# Fitting an antibody to a Dickeya XRE regulator

The antibody studied here covers a patch of helices and loops on an XRE-family transcriptional regulator from Dickeya. Lysines and arginines share this surface with polar and hydrophobic side chains.

Target: MQTEEQRRAFGQRLKALRNQQRRTQKDIAARIGVQLSQYNKYESGMHIPPADKLIQLSELFSTTIDHLLRGSHDELAPISNTRLMERFKALAQCLPEEQETVIKLIDAVVVKHRVESAMRPIDQEKDN

Starting antibody Fv: VH: QVQLVQSGAEVKKPGASVKVSCKGSGYTSTRYDAHWVRQAPGQRLEWIGEIDLYYGATRYNQKFKGRVTLTVDISASTAYMELSSLRSEDTAVYYCAREEYSEENDFIWGQGTLVTVSS VL: DVVMTQSPLSLPVTPGEPASISCRSSQSHVDPDVEIEVNWYLQKPGQSPQLLIYGDSNRYSGVPDRFSGSGSGTDFTLKISRVEAEDVGVYYCMQDNIVPATFGQGTKVEIK

The predicted pose of the binder on its target:
């Protein structure tokens, strides 16, 4: 967390997590007991929160301090959906044939999503 | 008691650069921001930018981007603002202010530094 | 940039009387999630600015309780319940939640 890029990435993760909950900066600042201007500096990467505020943010966003500070590991993003993670852990104990069936279902859902995204009108797509 | 002392008045020609210093004393923490604000004669206060004295992170007013550089010397508890390519309209009193990381929006201002740009 | 507009720009007062200064921002937020709060400063003659009010309504340590701030959205107000001679100077509103931080034009308060 010493480089400018690392601090900016931290701030971007905070903003993403807050947007997922559809909350304002003012609401988050009030919940963790800091001034709005100080929270704004966390999201911009000007400041890194002290440890007590990192704990509060990790609890508020249902994530780990490690994820807040370092993000996902290089090639593997952590699965933040705890229900999904629990299902994968349970699946690891199933028969190989059962595991393969679920993999095929995952592949089908992912392919379907990619096809539907590519078929959206261009004026509504990010690709515009 | 926290005090900010700025460097003395400067007279510059157009096209030159100026570097203003802002030395702090009496702080028990190293975690604060230094802000730079100027006030031309008869004009409103104008924010130039800020720098974090621990990380050196900066945010600039885009109006000054390319001409202003904010730096810190942590060991001397001193912030610097350098403004280049000076114009007559840059004539102003330049203030530093330090914001301490606290529950209050705690700002302490320096005494100001008059910079005069004239041919 | 967020434009901060103060009124009045000149405010002659009689000691002991109330005074009120208005500050209006050109927008209440940059996006739905980044809102504006206003700080108030006093610059006494020959001095640097000093903080009076932060976060719309919080008095800075040591500021007399005759000073109060209020407002939300785009409209903000500083009130002085009973003006004293030491209150003369130029009052500024300021926002620092949206870069660049911006100040109002100032309101010069002086004794009639």
């Amino acid at each position: 967390m010493q480089t400018e890029e690392q601090r900016r990435a931290f701030g971007q993760r905070l903003k993403a997590l807050r947007n997922q909950q559809r909350r304002t900066q003012k609401d988050i600042a009030a919940r963790i007991g800091v001034q709005l201007s100080q929270y704004n500096k966390y999201e911009s990467g000007m400041h890194i929160p002290p440890a007590d505020k990192l704990i509060q943010l990790s609890e508020l966003f249902s994530t780990t301090i490690d994820h807040l500070l370092r993000g996902s590991h290089d090639e593997l993003a952590p699965i933040s959906n705890t229900r999904l993670m629990e299902r994968f852990k349970a699946l690891a104990q199933c028969l190989p044939e059962e595991q393969e069936t679920v993999i095929k279902l995952i592949d089908a859902v992912v392919v379907k999503h990619r096809v539907e995204s590519a078929m959206r009108p261009i004026d509504q797509e990010k690709d515009n | 008691q926290v005090q900010l002392v700025q460097s003395g008045a400067e007279v510059k020609k157009p096209g030159a650069s100026v570097k203003v210093s802002c030395k702090g004393s009496g702080y028990t923490s190293t975690r604060y921001d230094a802000h730079w604000v100027r006030q031309a004669p008869g004009q409103r206060l104008e924010w130039i930018g800020e720098i974090d004295l621990y990380y050196g992170a900066t945010r600039y007013n885009q109006k000054f981007k390319g001409r202003v550089t904010l730096t810190v010397d942590i060991s001397a508890s001193t912030a610097y603002m350098e403004l280049s390519s000076l114009r007559s309209e840059d004539t102003a009193v330049y203030y530093c202010a330090r914001e301490e990381y606290s529950e209050e929006n705690d700002f302490i201002w320096g005494q100001g530094t008059l910079v005069t740009v004239s041919s | 940039d967020v434009v901060m507009t103060q009124s009045p720009l000149s405010l002659p007062v009689t000691p002991g009387e109330p005074a009120s200064i208005s500050c209006r921002s050109s927008q209440s937020h940059v996006d739905p999630d980044v809102e504006i709060e206003v700080n108030w400063y006093l610059q006494k003659p020959g001095q640097s600015p000093q903080l009076l009010i932060y976060g719309d309504s919080n008095r800075y340590s040591g500021v007399p309780d005759r000073f109060s701030g209020s407002g939300s959205g785009t409209d903000f107000t500083l009130k002085i319940s009973r003006v004293e001679a030491e209150d003369v100077g130029v009052y500024y509103c300021m926002q620092d939640n949206i870069v660049p931080a911006t100040f109002g034009q100032g309101t010069k308060v002086e004794i009639k």

All structures and binding outcomes here are computed, not measured. Numbering runs sequentially along each chain, and each round is compared with the current lead, initially the starting design.

## Around target Ile48 and His47

Round 1. Heavy-chain Tyr55 rests against target Arg7 and Ile48, while light-chain Asn97 contacts target Leu36 and Asn40. What does heavy-chain Y55V + light-chain N97W do?

Prediction: The variant comes out behind. Its pose is too uncertain for contacts to explain why.

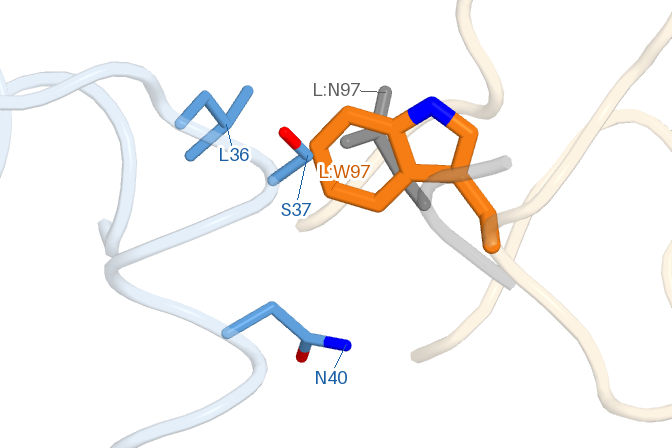
Light-chain N97W, with the old side chain gray, the new one orange, and target Leu36, Ser37 and Asn40 blue. Here and below, any dashes link polar atoms that lie close in one sampled model; the text follows the consensus of the predictions, so the two can differ.

Round 2. Light-chain Glu35 lies against target Lys26. What about changing it alongside Tyr55, in heavy-chain Y55D + light-chain E35K?

Prediction: It falls far behind, with no reliable pose. Lost aromatic packing or repulsion between lysines could contribute.

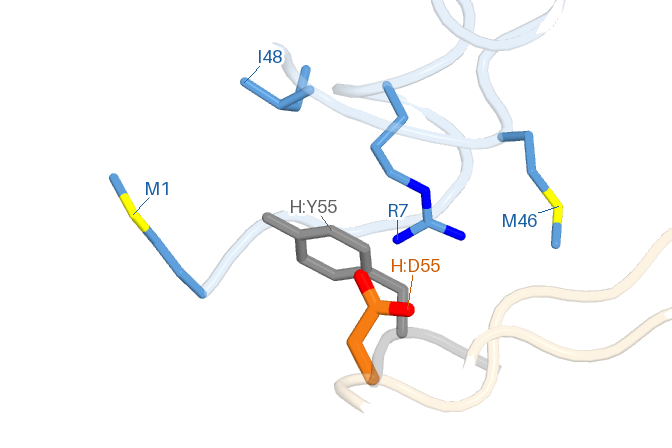
Heavy-chain Y55D near target Arg7, Met46 and Ile48.

Round 3. Heavy-chain Tyr101 hydrogen-bonds to target His47, and heavy-chain Glu103 has a backbone hydrogen bond with target Gln35. How does Y101R + E103D fare?

Prediction: It comes out about level. Arginine preserves the histidine bond, perhaps explaining the tolerance, while aspartate only grazes target Gly33 and Gln35.

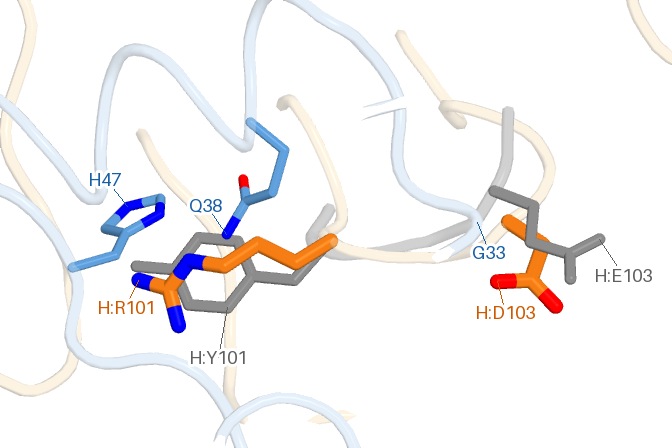
Heavy-chain Y101R + E103D with target Gly33, Gln38 and His47.

Round 4. Light-chain Asp96 just reaches target Ser37. What follows from heavy-chain Y101N + light-chain D96S?

Prediction: Little changes. Asparagine also bonds to target His47, and serine has no lasting contact.

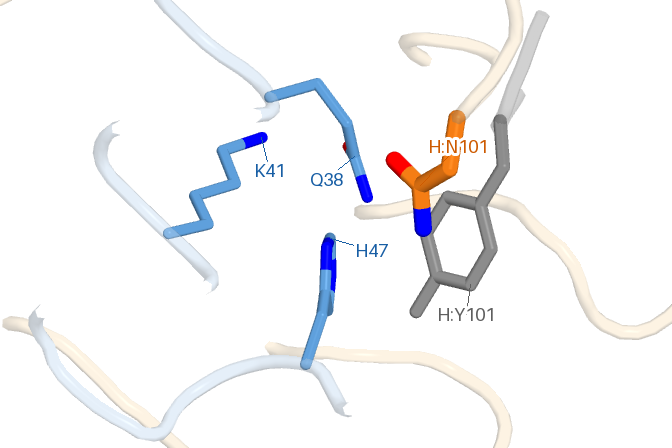
Heavy-chain Y101N with target Gln38, Lys41 and His47.

Round 5. Light-chain Tyr54, in the framework, leans on target Gln35. How does heavy-chain Y55R + light-chain Y54W compare?

Prediction: The designs roughly tie. Tryptophan keeps that contact, while arginine only brushes target Arg7 and Ile48, so the heavy-chain tyrosine is replaceable in this pairing.

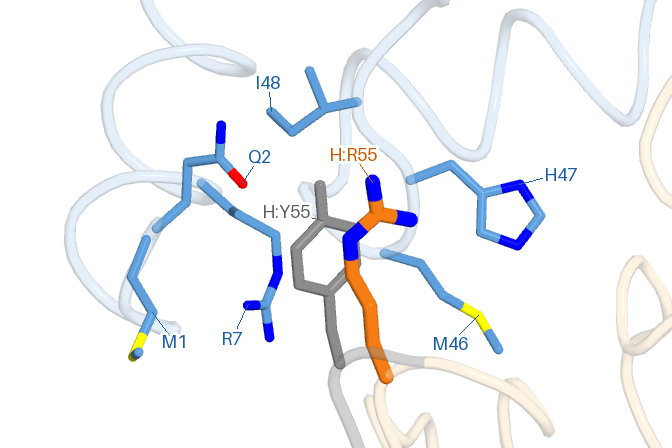
Heavy-chain Y55R near target Gln2, Arg7 and Ile48.

## From target Arg18 to Lys26

Round 6. Heavy-chain Ile51 grazes target Met46. Light-chain Asp33 forms a salt bridge with target Arg18 and a backbone hydrogen bond with target Gln25. What happens with heavy-chain I51P + light-chain D33Q?

Prediction: The pair is predicted to impair binding greatly, and no dependable pose emerges. Proline restricts the backbone and may distort its loop.

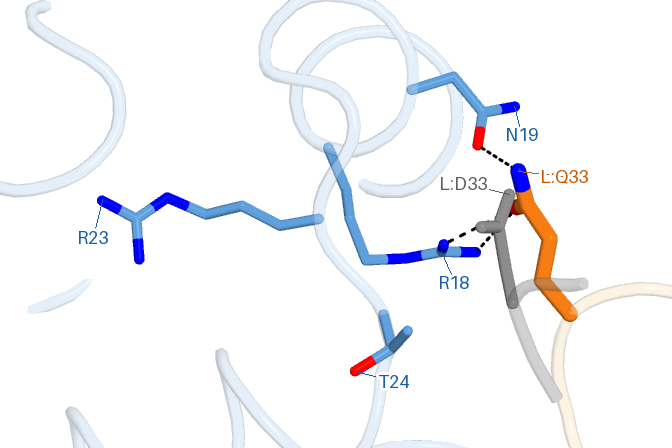
Light-chain D33Q near target Arg18, Asn19 and Thr24.

Round 7. Light-chain Val34 and Glu35 touch target Gln25 and Lys26, respectively. What does V34N + E35L do?

Prediction: Modelled binding holds steady. Asparagine hydrogen-bonds to target Gln25, possibly offsetting the lost backbone bond from light-chain Asp33, and leucine sits against target Lys26.

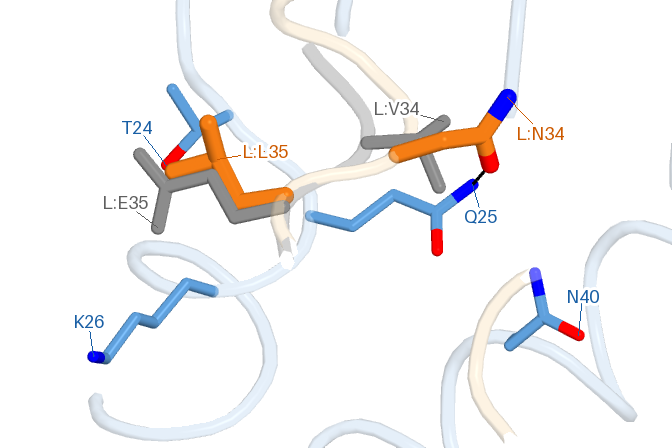
Light-chain V34N + E35L with target Gln25 and Lys26.

Round 8. Heavy-chain Glu103 and light-chain Glu35 still meet target Gln35 and Lys26, respectively. Where does heavy-chain E103N + light-chain E35Y land?

Prediction: It lands behind the current lead. Asparagine makes no steady contact, tyrosine shifts to target Thr24, and heavy-chain Tyr101 loses its bond to target His47. Any of these could matter.

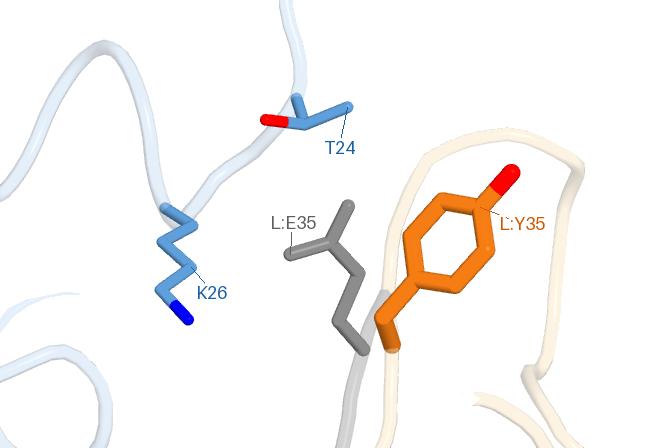
Light-chain E35Y with target Thr24 and Lys26.

Round 9. Light-chain Asp33 pairs with target Arg18, while light-chain Asp96 skims target Ser37. What comes of D33K + D96E?

Prediction: This pair is predicted to improve binding and becomes the current lead. Lysine gives up the salt bridge and lies along target Arg22 and Thr24. Glutamate, one carbon longer than aspartate, meets target Ser37 and forms a salt bridge with target Lys41. Heavy-chain Tyr101 now hydrogen-bonds to those same residues instead of target His47. This network plausibly explains the gain, though neither mutation is tested alone.

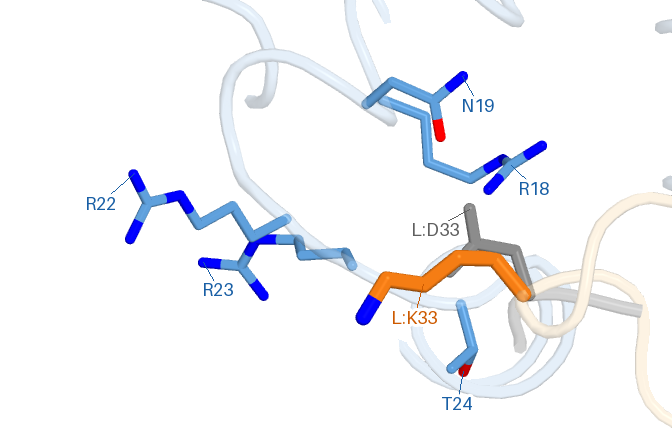
Light-chain D33K near target Arg18, Arg22 and Thr24.

## Around target Leu36 and Ser37

Round 10. Heavy-chain Ala34 has no steady target contact. Light-chain Asn97 touches target Leu36 and makes a backbone hydrogen bond with target Asn40. How does heavy-chain A34I + light-chain N97I fare?

Prediction: It comes out ahead, and both mutations carry forward. Light-chain Ile97 keeps those contacts and adds target Ser37, although light-chain Glu37 loses its salt bridge to target Lys26. Better packing, at the interface or within the antibody, may be responsible.

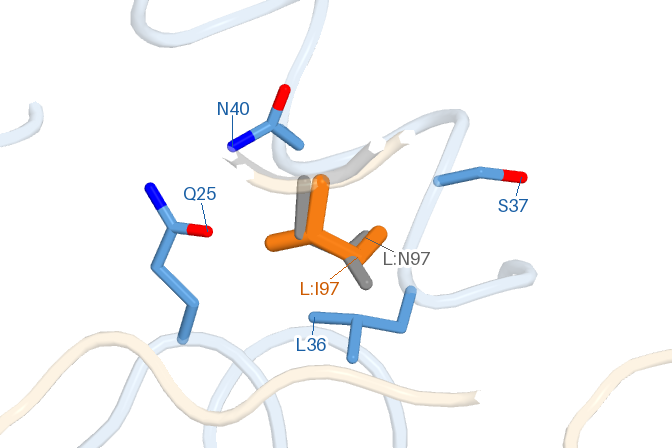
Light-chain N97I with target Leu36, Ser37 and Asn40.

Round 11. Heavy-chain Tyr55 still covers target Arg7 and Ile48, and light-chain Glu35 now has a salt bridge with target Lys26. What about heavy-chain Y55Q + light-chain E35L?

Prediction: The variant comes out behind. Both new side chains make only glancing contact. Light-chain Glu37 regains its salt bridge, apparently too little to replace the lost packing and charge pairing.

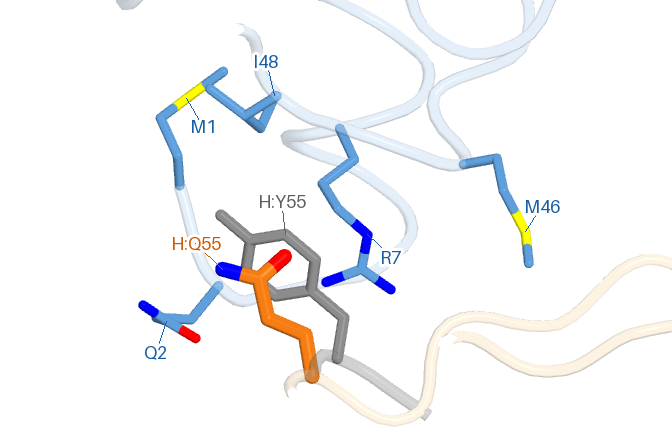
Heavy-chain Y55Q near target Gln2, Arg7 and Ile48.

Round 12. Heavy-chain Asn105 hydrogen-bonds to target Ser37, and light-chain Glu37 rests on target Leu36. What does heavy-chain N105Y + light-chain E37D bring?

Prediction: Binding is predicted to improve, so both join the current lead. Tyrosine only brushes target Gln35, and aspartate stays on target Leu36. These contacts do not explain the gain.

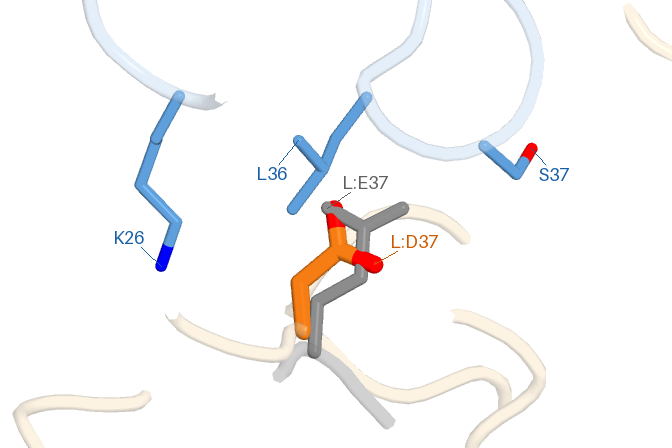
Light-chain E37D with target Lys26, Leu36 and Ser37.

Round 13. Heavy-chain Ala57 touches target Met46. Heavy-chain Tyr101 nestles among target Gln35, Gln38 and His47 while bonding to target Ser37 and Lys41. How does A57H + Y101R compare?

Prediction: It comes out far behind. Histidine keeps the methionine contact and bonds to target Glu4. Arginine loses the tyrosine's hydrogen bonds and brings positive charge close to target Lys41. Tolerated in round 3, it may now disrupt the network formed in round 9, though histidine could share the blame.

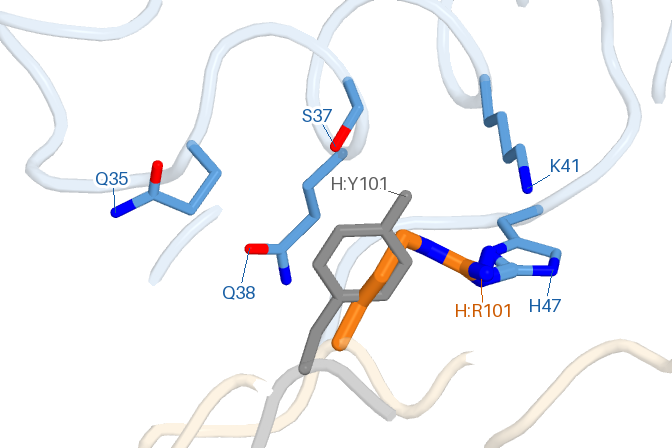
Heavy-chain Y101R with target Ser37, Gln38, Lys41 and His47.

## Along the light-chain loops

Round 14. Light-chain Lys33 touches target Arg22 and shares a backbone bond with target Gln25; light-chain Ile36 has a backbone bond with target Lys26. What does K33Q + I36A do?

Prediction: The result is about even. These contacts all survive, as backbone bonds often do when side chains change. Glutamine's tolerance here points toward proline as the problem in round 6.

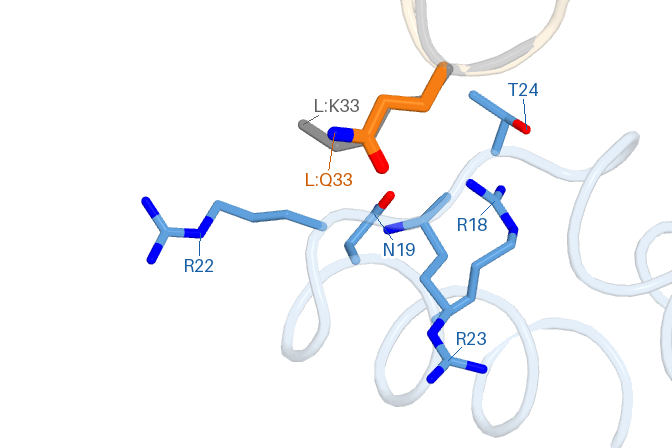
Light-chain K33Q near target Arg22 and Thr24.

Round 15. Heavy-chain Asp52 lies against target His47, and light-chain Lys33 remains beside target Arg22. What follows from heavy-chain D52S + light-chain K33D?

Prediction: Computed binding scarcely shifts, although both replacements make only faint contact. Restoring aspartate at little apparent cost suggests that light-chain Glu96 matters more in round 9.

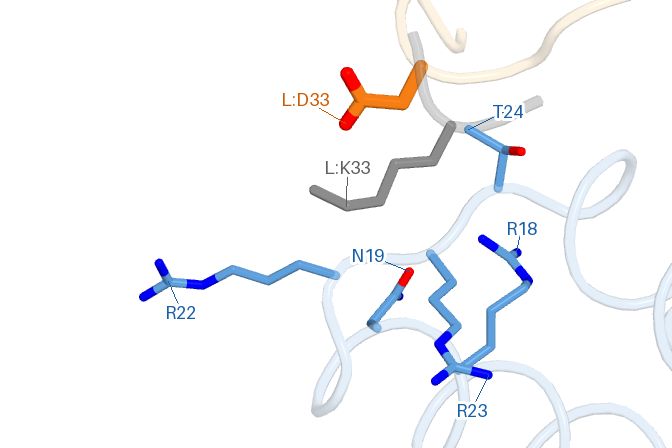
Light-chain K33D near target Arg18, Arg22 and Thr24.

Round 16. Light-chain Gly55 grazes target Gln35, and light-chain Ile97 presses on target Leu36 and Ser37. Where does G55A + I97L land?

Prediction: It draws about level and is not kept. Alanine remains peripheral, while leucine contacts target Leu36 and keeps the backbone bond with target Asn40, apparently filling a similar role.

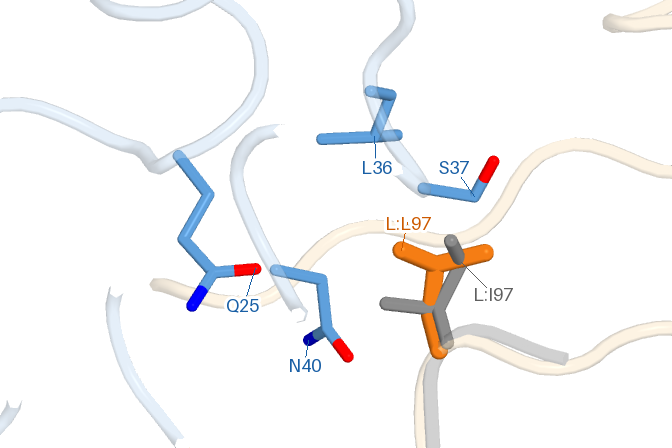
Light-chain I97L with target Leu36, Ser37 and Asn40.

## The whole interface

The best design comes from round 12 and stands far ahead of the start in the prediction, with a confidently modelled interface. It carries heavy-chain A34I + N105Y and light-chain D33K + E37D + D96E + N97I.

Final design: VH: QVQLVQSGAEVKKPGASVKVSCKGSGYTSTRYDIHWVRQAPGQRLEWIGEIDLYYGATRYNQKFKGRVTLTVDISASTAYMELSSLRSEDTAVYYCAREEYSEEYDFIWGQGTLVTVSS VL: DVVMTQSPLSLPVTPGEPASISCRSSQSHVDPKVEIDVNWYLQKPGQSPQLLIYGDSNRYSGVPDRFSGSGSGTDFTLKISRVEAEDVGVYYCMQEIIVPATFGQGTKVEIK

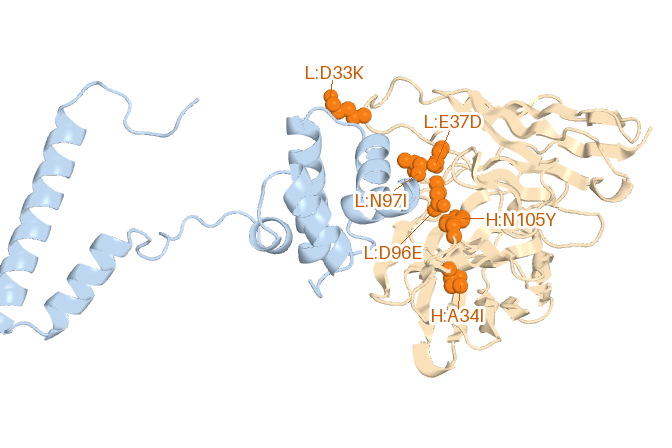
The final complex, with the target pale blue, the binder pale orange and side chains that differ from the start as orange spheres.

The predictions favor acidic side chains around target Lys41: heavy-chain Asp33, Glu50 and Glu99, joined by a glutamate long enough to reach from light-chain position 96. In that setting, they favor heavy-chain Tyr101, whose ring and hydroxyl offer both packing and hydrogen bonds.

Around this center, they favor heavy-chain Tyr55 against target Arg7 and Ile48, isoleucine or leucine at light-chain position 97 against target Leu36, and either tyrosine or tryptophan at light-chain position 54 against target Gln35. Light-chain position 33 accepts positive, neutral or negative side chains.

Because mutations come in pairs, the cautions are inferences: avoid proline at heavy-chain position 51, short replacements for heavy-chain Tyr55, tryptophan at light-chain position 97, and added positive charge beside target Lys26 or within the network around target Lys41.